Editing a minibinder against a LysR family regulator

Our target was a LysR family transcriptional regulator from Paenibacillaceae.

Target sequence: MSIWLIGSLEGGYFVELRQLEYFIQICKSGSFTKAKEELGVTQPTLSQQIRVLEDENNIPLFDRVNRGVEVTEAGKVLLNKGNAIMELLEEVRNEIHNRRHKTIESISIGC

Starting binder: PPSDDSIRILRRSAYDVVDRLIDTGPDEEIEMAVRDLITPNLRQILAEVKEAHDRSGGRRGRRRARRRARRRARRRRSR

This is the structural model for those sequences.
């Protein structure tokens, strides 16, 4: 009995937020080479994470063409929804910051 | 748009986590809890992405992909 049968019963798609961040940056930059520079990672690391994301979920996100990559239709859906997720994470970080600083500022102003 | 209902629900849940933990936990614990909340929703998004792929003529795309595959297979077999 392989461990894959147990994983199939848990029945999910496998994705990490880091993989989503990498995917979005490639779409924004238009190439793996530019994206790796923006992300501060090596290109083998970037390529490996995208391949893991595609292979583990059996979803091609890019078409590999002679002169780079093109985003698939599935990739366009992930980009749209992934952007919404990244925006939410940033909103949460800002909300935590605002509540911490708002409490401190209120005490200072009231004093 | 209405197509983002899952994101709207996730956003409310994330702010509820912040509300619950802001007075008792460090920022890192709150961010981790929100990330843990997000992971199942991200998996749901990938399920939607997969369905869009299958409809738009992915590897198992029906009519358009099969017609192209038949033409390619005939060319290869005729060698």
């Amino acid at each position: 009995m392989s461990i894959w049968l147990i994983g199939s019963l848990e029945g999910g798609y496998f994705v990490e937020l880091r993989q989503l961040e990498y995917f979005i940056q490639i779409c924004k930059s238009g190439s793996f080479t530019k994206a790796k520079e923006e992300l501060g990672v090596t290109q083998p690391t970037l390529s490996q994470q995208i391949r893991v994301l595609e292979d583990e979920n059996n979803i091609p996100l890019f078409d590999r063409v002679n002169r780079g990559v093109e985003v698939t239709e599935a990739g366009k859906v992930l980009l749209n929804k992934g952007n919404a997720i990244m925006e939410l994470l940033e909103e949460v970080r800002n909300e935590i910051h605002n509540r911490r600083h708002k409490t401190i500022e209120s005490i200072s102003i009231g004093c | 748009p209405p197509s983002d209902d899952s994101i709207r629900i996730l956003r409310r849940s994330a702010y509820d986590v912040v509300d619950r933990l802001i007075d008792t936990g460090p920022d890192e614990e709150i961010e981790m809890a929100v990330r843990d909340l997000i992971t199942p929703n991200l998996r749901q998004i990938l399920a939607e992405v997969k369905e869009a792929h299958d409809r738009s003529g992915g590897r198992r795309g029906r009519r358009r992909a099969r017609r192209r595959a038949r033409r390619r297979a005939r060319r290869r077999r005729s060698r």

Every structure and binding effect described here was predicted by computation, not measured.

Mutant 1. We took the starting binder as our template and changed arginine 11 to glutamate, glutamate 31 to aspartate and alanine 47 to serine. Arg11 had touched target Leu88 and formed a salt bridge with Glu91. Following these edits, the complex showed impaired predicted binding. Asp31 gained a bridge to target Arg93, but Glu11 put a negative charge beside target Glu91, and that repulsion probably mattered more.

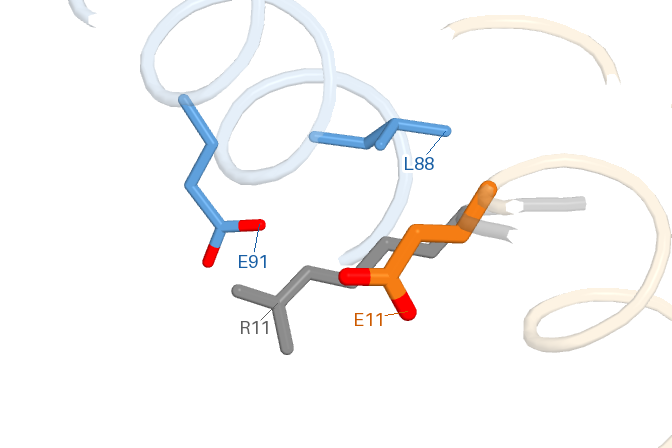
Arginine 11 to glutamate near target Leu88 and Glu91, with the old side chain gray, the new one orange and target residues blue. Only one of the repeated predictions is pictured each time, with dashes for its possible hydrogen bonds; the discussion ignores those that don't recur across predictions.

Mutant 2. We changed aspartate 27 to proline and serine 56 to alanine. Asp27 had touched target Ile96 and paired with Arg100. Relative to the template, predicted binding was about the same. Pro27 rested against both target residues, perhaps making up for the lost salt bridge.

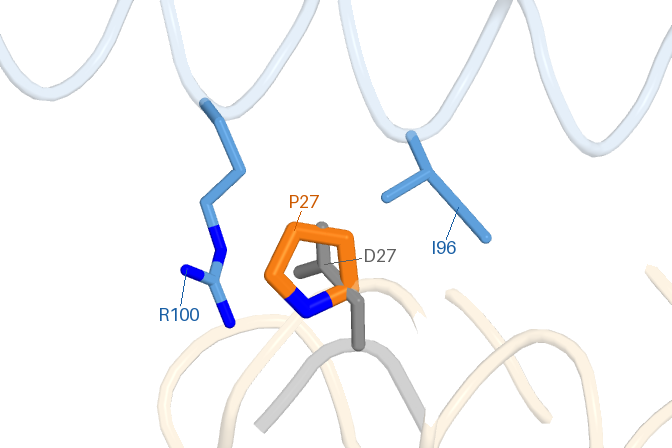
Aspartate 27 to proline, with target Ile96 and Arg100.

Mutant 3. Here we examined leucine 10 to phenylalanine and leucine 46 to lysine. Leu10 had contacted target Leu88, and Leu46 target Tyr13, Val15 and Leu78. Modelled binding was essentially unaffected. The binder shifted, with Phe10 also reaching target Ile85 and Leu89, and Lys46 pairing with target Glu16 and Glu56. These gains may have balanced the lost hydrophobic contacts.

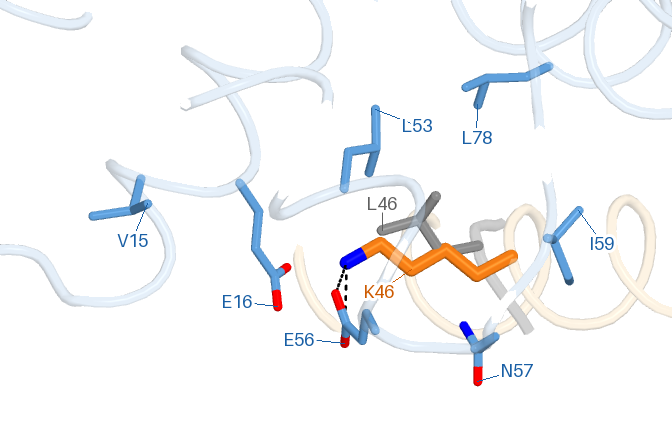
Leucine 46 to lysine, with target Val15, Glu16, Glu56 and Leu78.

Mutant 4. Next came valine 34 to glutamine and alanine 52 to serine. Val34 had sat against target Val92, while Ala52 had no lasting partner. Incorporating these edits sharply reduced predicted affinity. The binder could not be placed reliably, so we can only suspect that polar glutamine suited this hydrophobic spot poorly.

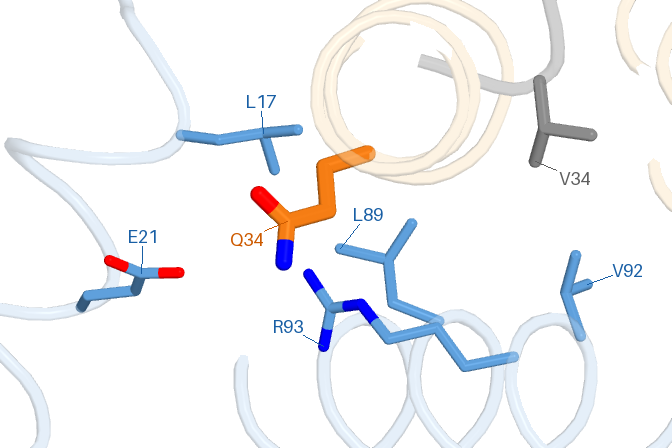
Valine 34 to glutamine, overlaid on the template's pose, near target Leu89, Val92 and Arg93.

Mutant 5. We changed aspartate 27 to tyrosine and arginine 43 to methionine. Asp27 had paired with target Arg100, and Arg43 had hydrogen-bonded to the backbone of target Tyr13. Following these edits, the complex showed weaker computed binding. Both polar interactions disappeared, and tyrosine, unlike proline, kept no contact with Arg100. Either edit could have been responsible.

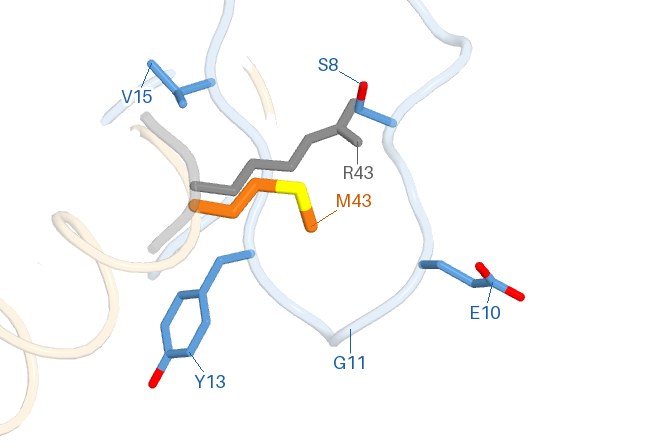
Arginine 43 to methionine, with target Tyr13 and Val15.

Mutant 6. We tried leucine 10 to methionine and arginine 11 to serine. Both original residues had leaned on target Leu88. Relative to the template, the mutant was expected to bind about equally well. Both replacements kept that contact, and Met10 added target Ile85. The bridge to target Glu91 vanished, suggesting that losing this attraction was easier to tolerate than introducing repulsion.

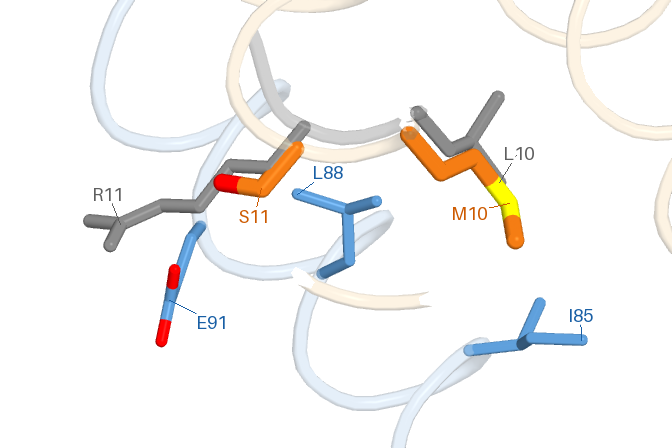
Leucine 10 to methionine and arginine 11 to serine, with target Ile85, Leu88 and Glu91.

Mutant 7. Here we examined leucine 10 to valine, arginine 35 to glutamate and leucine 46 to methionine. The leucines had made hydrophobic contacts, while Arg35 had touched target Leu17 near the positive Arg93. Predicted binding was enhanced, and this became the template. Val10 still met target Leu88, and Met46 exchanged target Leu78 for Asn57. Glu35 removed the repulsion with target Arg93, a plausible explanation, although no mutant isolated it.

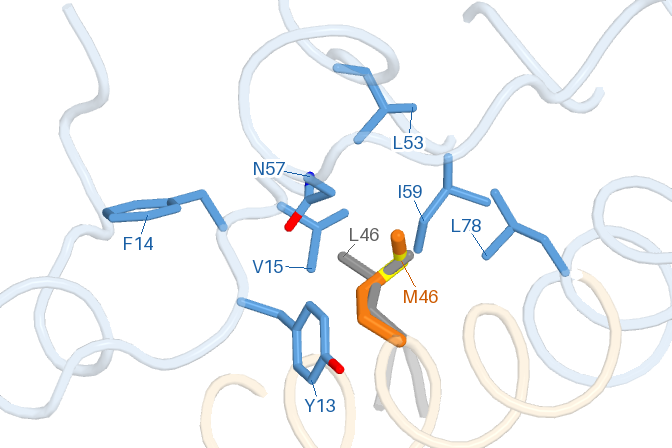
Leucine 46 to methionine, with target Tyr13, Val15, Asn57 and Leu78.

Mutant 8. We changed isoleucine 7 to valine, proline 40 to arginine and serine 56 to isoleucine. Ile7 had touched target Ile85, Ser56 target Glu73, and Pro40 nothing consistently. Incorporating these edits hardly altered predicted affinity. Val7 met target Lys81 and Ala84 instead, apparently an even trade, while Arg40 and Ile56 found no regular partner.

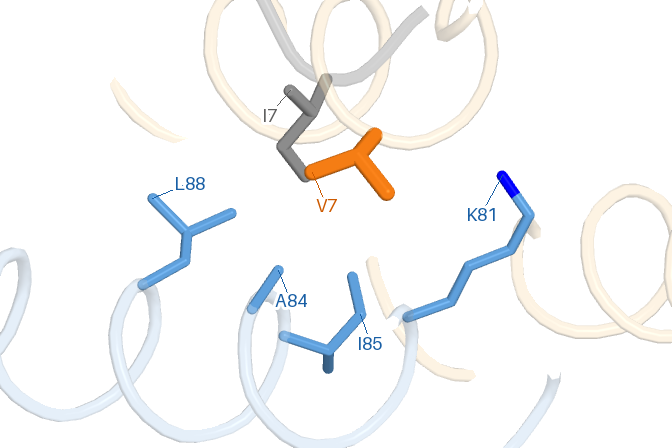
Isoleucine 7 to valine, with target Lys81, Ala84 and Ile85.

Mutant 9. We tried tyrosine 15 to arginine, valine 18 to alanine and proline 26 to alanine. Tyr15 had lain against target Glu95, and Val18 against target Ile96. Following these edits, the complex showed impaired modelled binding. Arg15 paired with target Glu91, but binder positions 18 and 27 both let go of target Ile96. The lost packing likely outweighed the new bridge.

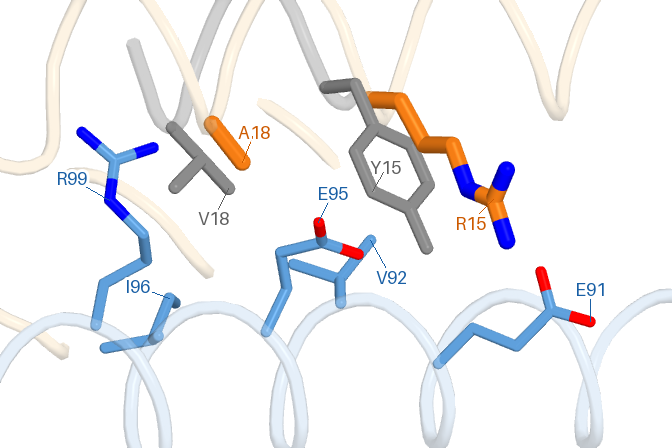
Tyrosine 15 to arginine and valine 18 to alanine, with target Glu91, Glu95 and Ile96.

Mutant 10. We changed isoleucine 22 to leucine, leucine 42 to tyrosine and glutamate 48 to phenylalanine. Ile22 had contacted target Ile96, Arg99 and Arg100; Leu42, target Val15, Leu17 and Ile85; and Glu48, target Lys81. Relative to the template, predicted binding was far worse. Leu22 lost target Ile96, Tyr42 lost target Val15, and Phe48 touched Lys81 without a salt bridge. Tyrosine may have been too bulky, but any of the three could have contributed.

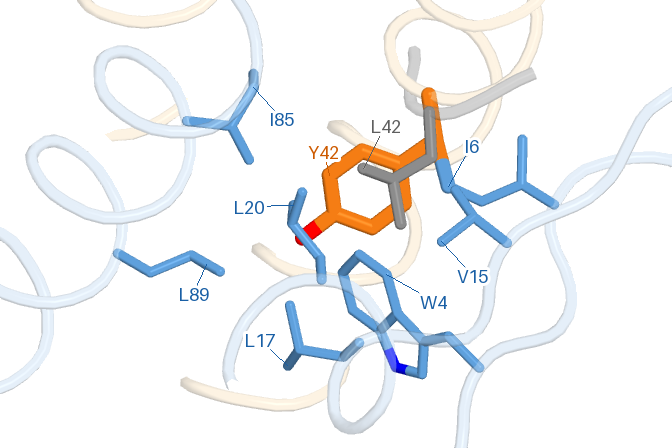
Leucine 42 to tyrosine, with target Val15, Leu17 and Ile85.

Mutant 11. Here we examined valine 10 to threonine, glutamate 31 to lysine and leucine 42 to alanine. Val10 had touched target Leu88, Glu31 had grazed target Arg93 and Ile96, and Leu42 had occupied its hydrophobic patch. Computed binding was largely unaffected. Thr10 kept its contact, but Ala42 only brushed target Val15. The contacts did not explain why that loss cost so little.

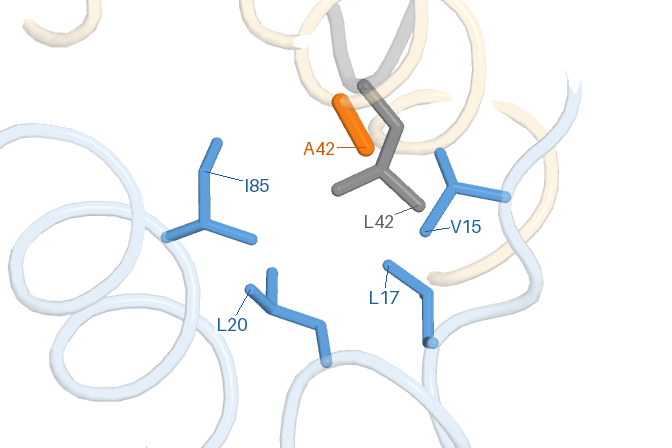
Leucine 42 to alanine, with target Val15, Leu17, Leu20 and Ile85.

Mutant 12. We combined aspartate 27 to proline with glutamate 48 to aspartate. The original acids had paired with target Arg100 and Lys81, respectively. Incorporating these edits left expected affinity about the same. Pro27 again lay against target Ile96 and Arg100, and the shorter Asp48 kept its bridge, which probably limited the effect.

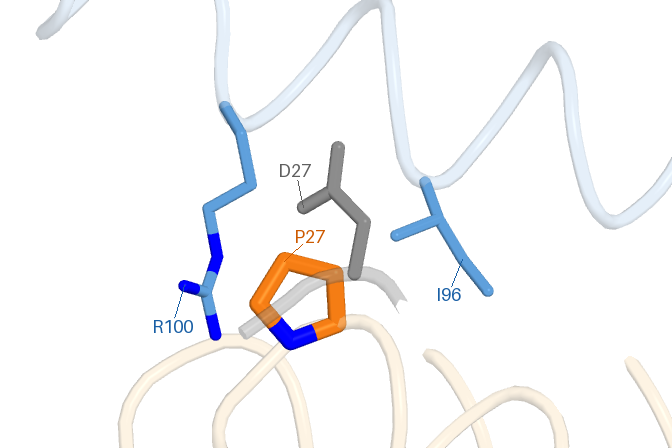
Aspartate 27 to proline, beside target Ile96 and Arg100.

Mutant 13. We combined aspartate 27 to proline with proline 40 to arginine. Asp27 had engaged target Ile96 and Arg100, while Pro40 had no stable partner. Following these edits, the complex showed improved predicted binding, and this became the template. Pro27 touched target Arg100, binder Tyr15 gained target Val92, and Arg40 made no lasting contact. Both edits had appeared in neutral mutants, so the combination may have mattered, though the contacts did not reveal why.

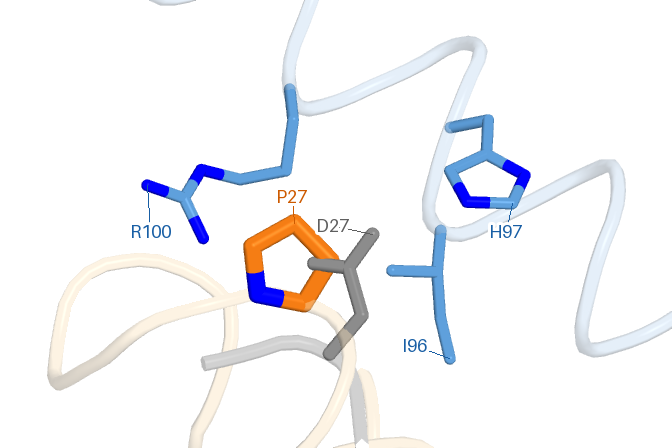
Aspartate 27 to proline, with target Ile96, His97 and Arg100.

Mutant 14. We changed valine 34 to phenylalanine and arginine 43 to histidine. Val34 had touched target Val92, while Arg43 had no dependable contact in this template. Relative to the template, the mutant was predicted to bind far worse. Phe34 additionally reached target Leu88 and Leu89, but binder Ile38 lost its hold on Leu89, suggesting that the ring disturbed neighbouring packing.

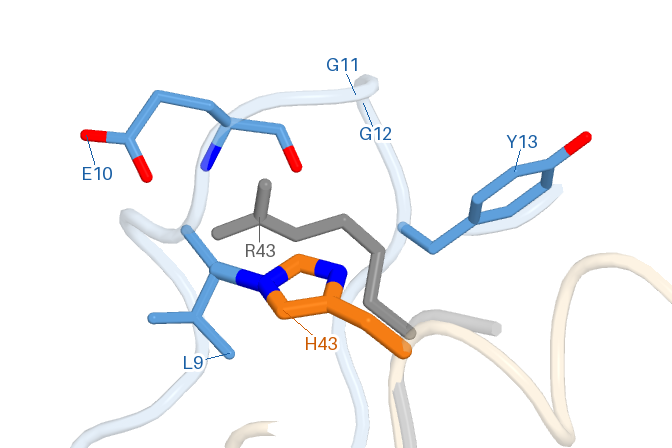
Arginine 43 to histidine, with target Glu10 and Tyr13.

Mutant 15. Here we examined serine 3 to glutamate, isoleucine 7 to valine and valine 34 to tyrosine. Ser3 had grazed target Lys81, Ile7 had touched target Ala84 and Ile85, and Val34 target Val92. Modelled binding was greatly diminished. Val7 kept only Ala84, Tyr34 added target Leu89, and binder Glu35 lost both target Leu17 and a salt bridge to Arg93. Again, a ring at position 34 probably crowded its neighbours.

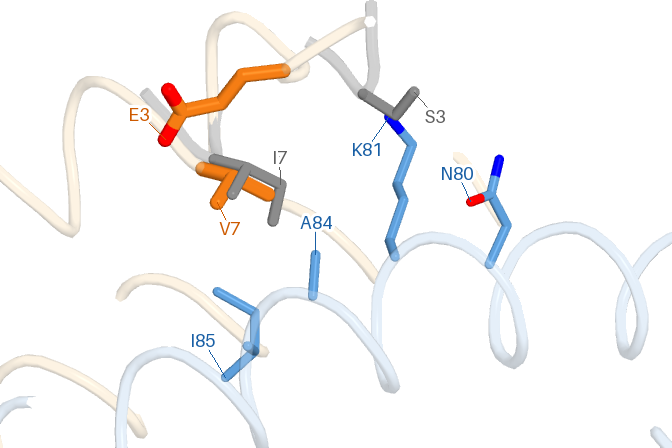
Isoleucine 7 to valine and serine 3 to glutamate, with target Lys81, Ala84 and Ile85.

Mutant 16. We tried glutamate 31 to serine, glutamate 48 to glutamine and arginine 67 to lysine. Glu31 had touched target Arg93 and hydrogen-bonded to His97, and Glu48 had paired with target Lys81. Incorporating these edits scarcely altered predicted affinity. Ser31 lost both contacts, but hydrogen bonds from Gln48 to target Lys81 and from binder Tyr15 to target Glu91 may have compensated.

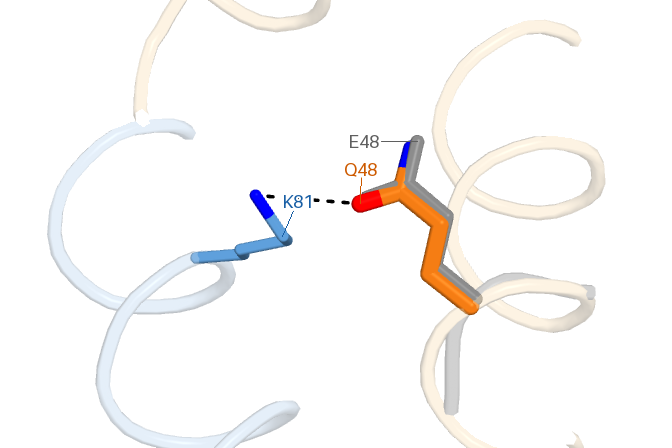
Glutamate 48 to glutamine, with target Lys81.

The best predicted design was mutant 13. It carried leucine 10 to valine, aspartate 27 to proline, arginine 35 to glutamate, proline 40 to arginine and leucine 46 to methionine, and its interface was modelled with confidence.

Final binder: PPSDDSIRIVRRSAYDVVDRLIDTGPPEEIEMAVEDLITRNLRQIMAEVKEAHDRSGGRRGRRRARRRARRRARRRRSR

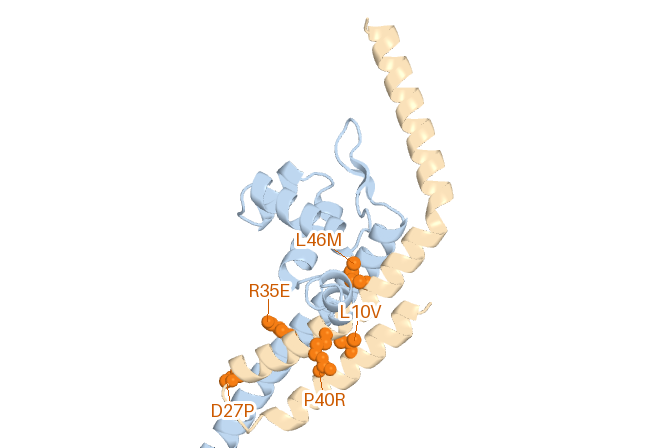
The whole final complex, with the target pale blue, the binder pale orange and side chains that differ from the start as orange spheres.

So what did this target want? The predictions favored a hydrophobic face spread over two helices. Binder Ile7, Val10, Tyr15, Val18, Ile22, Ile30, Val34 and Ile38 covered the target helix from Ala84 to Arg100. Binder Leu42, Ile45, Met46 and Val49 extended that face across target Val15, Ile59, Leu78 and Ile85.

Around it, they favored complementary charges, with binder Arg11, Asp19, Glu35 and Glu48 facing target Glu91, Arg99, Arg93 and Lys81, respectively. Neutral polar residues were tolerated at binder positions 11 and 48, position 10 accepted varied side chains, and Pro27 was favored together with Arg40.

The predictions argued against like charges near target Glu91 and Arg93, reduced packing on target Ile96, and possibly a ring at binder position 42. Above all, they favored a small hydrophobic valine at binder position 34. Glutamine, phenylalanine and tyrosine there each accompanied a large predicted loss, although always alongside other edits.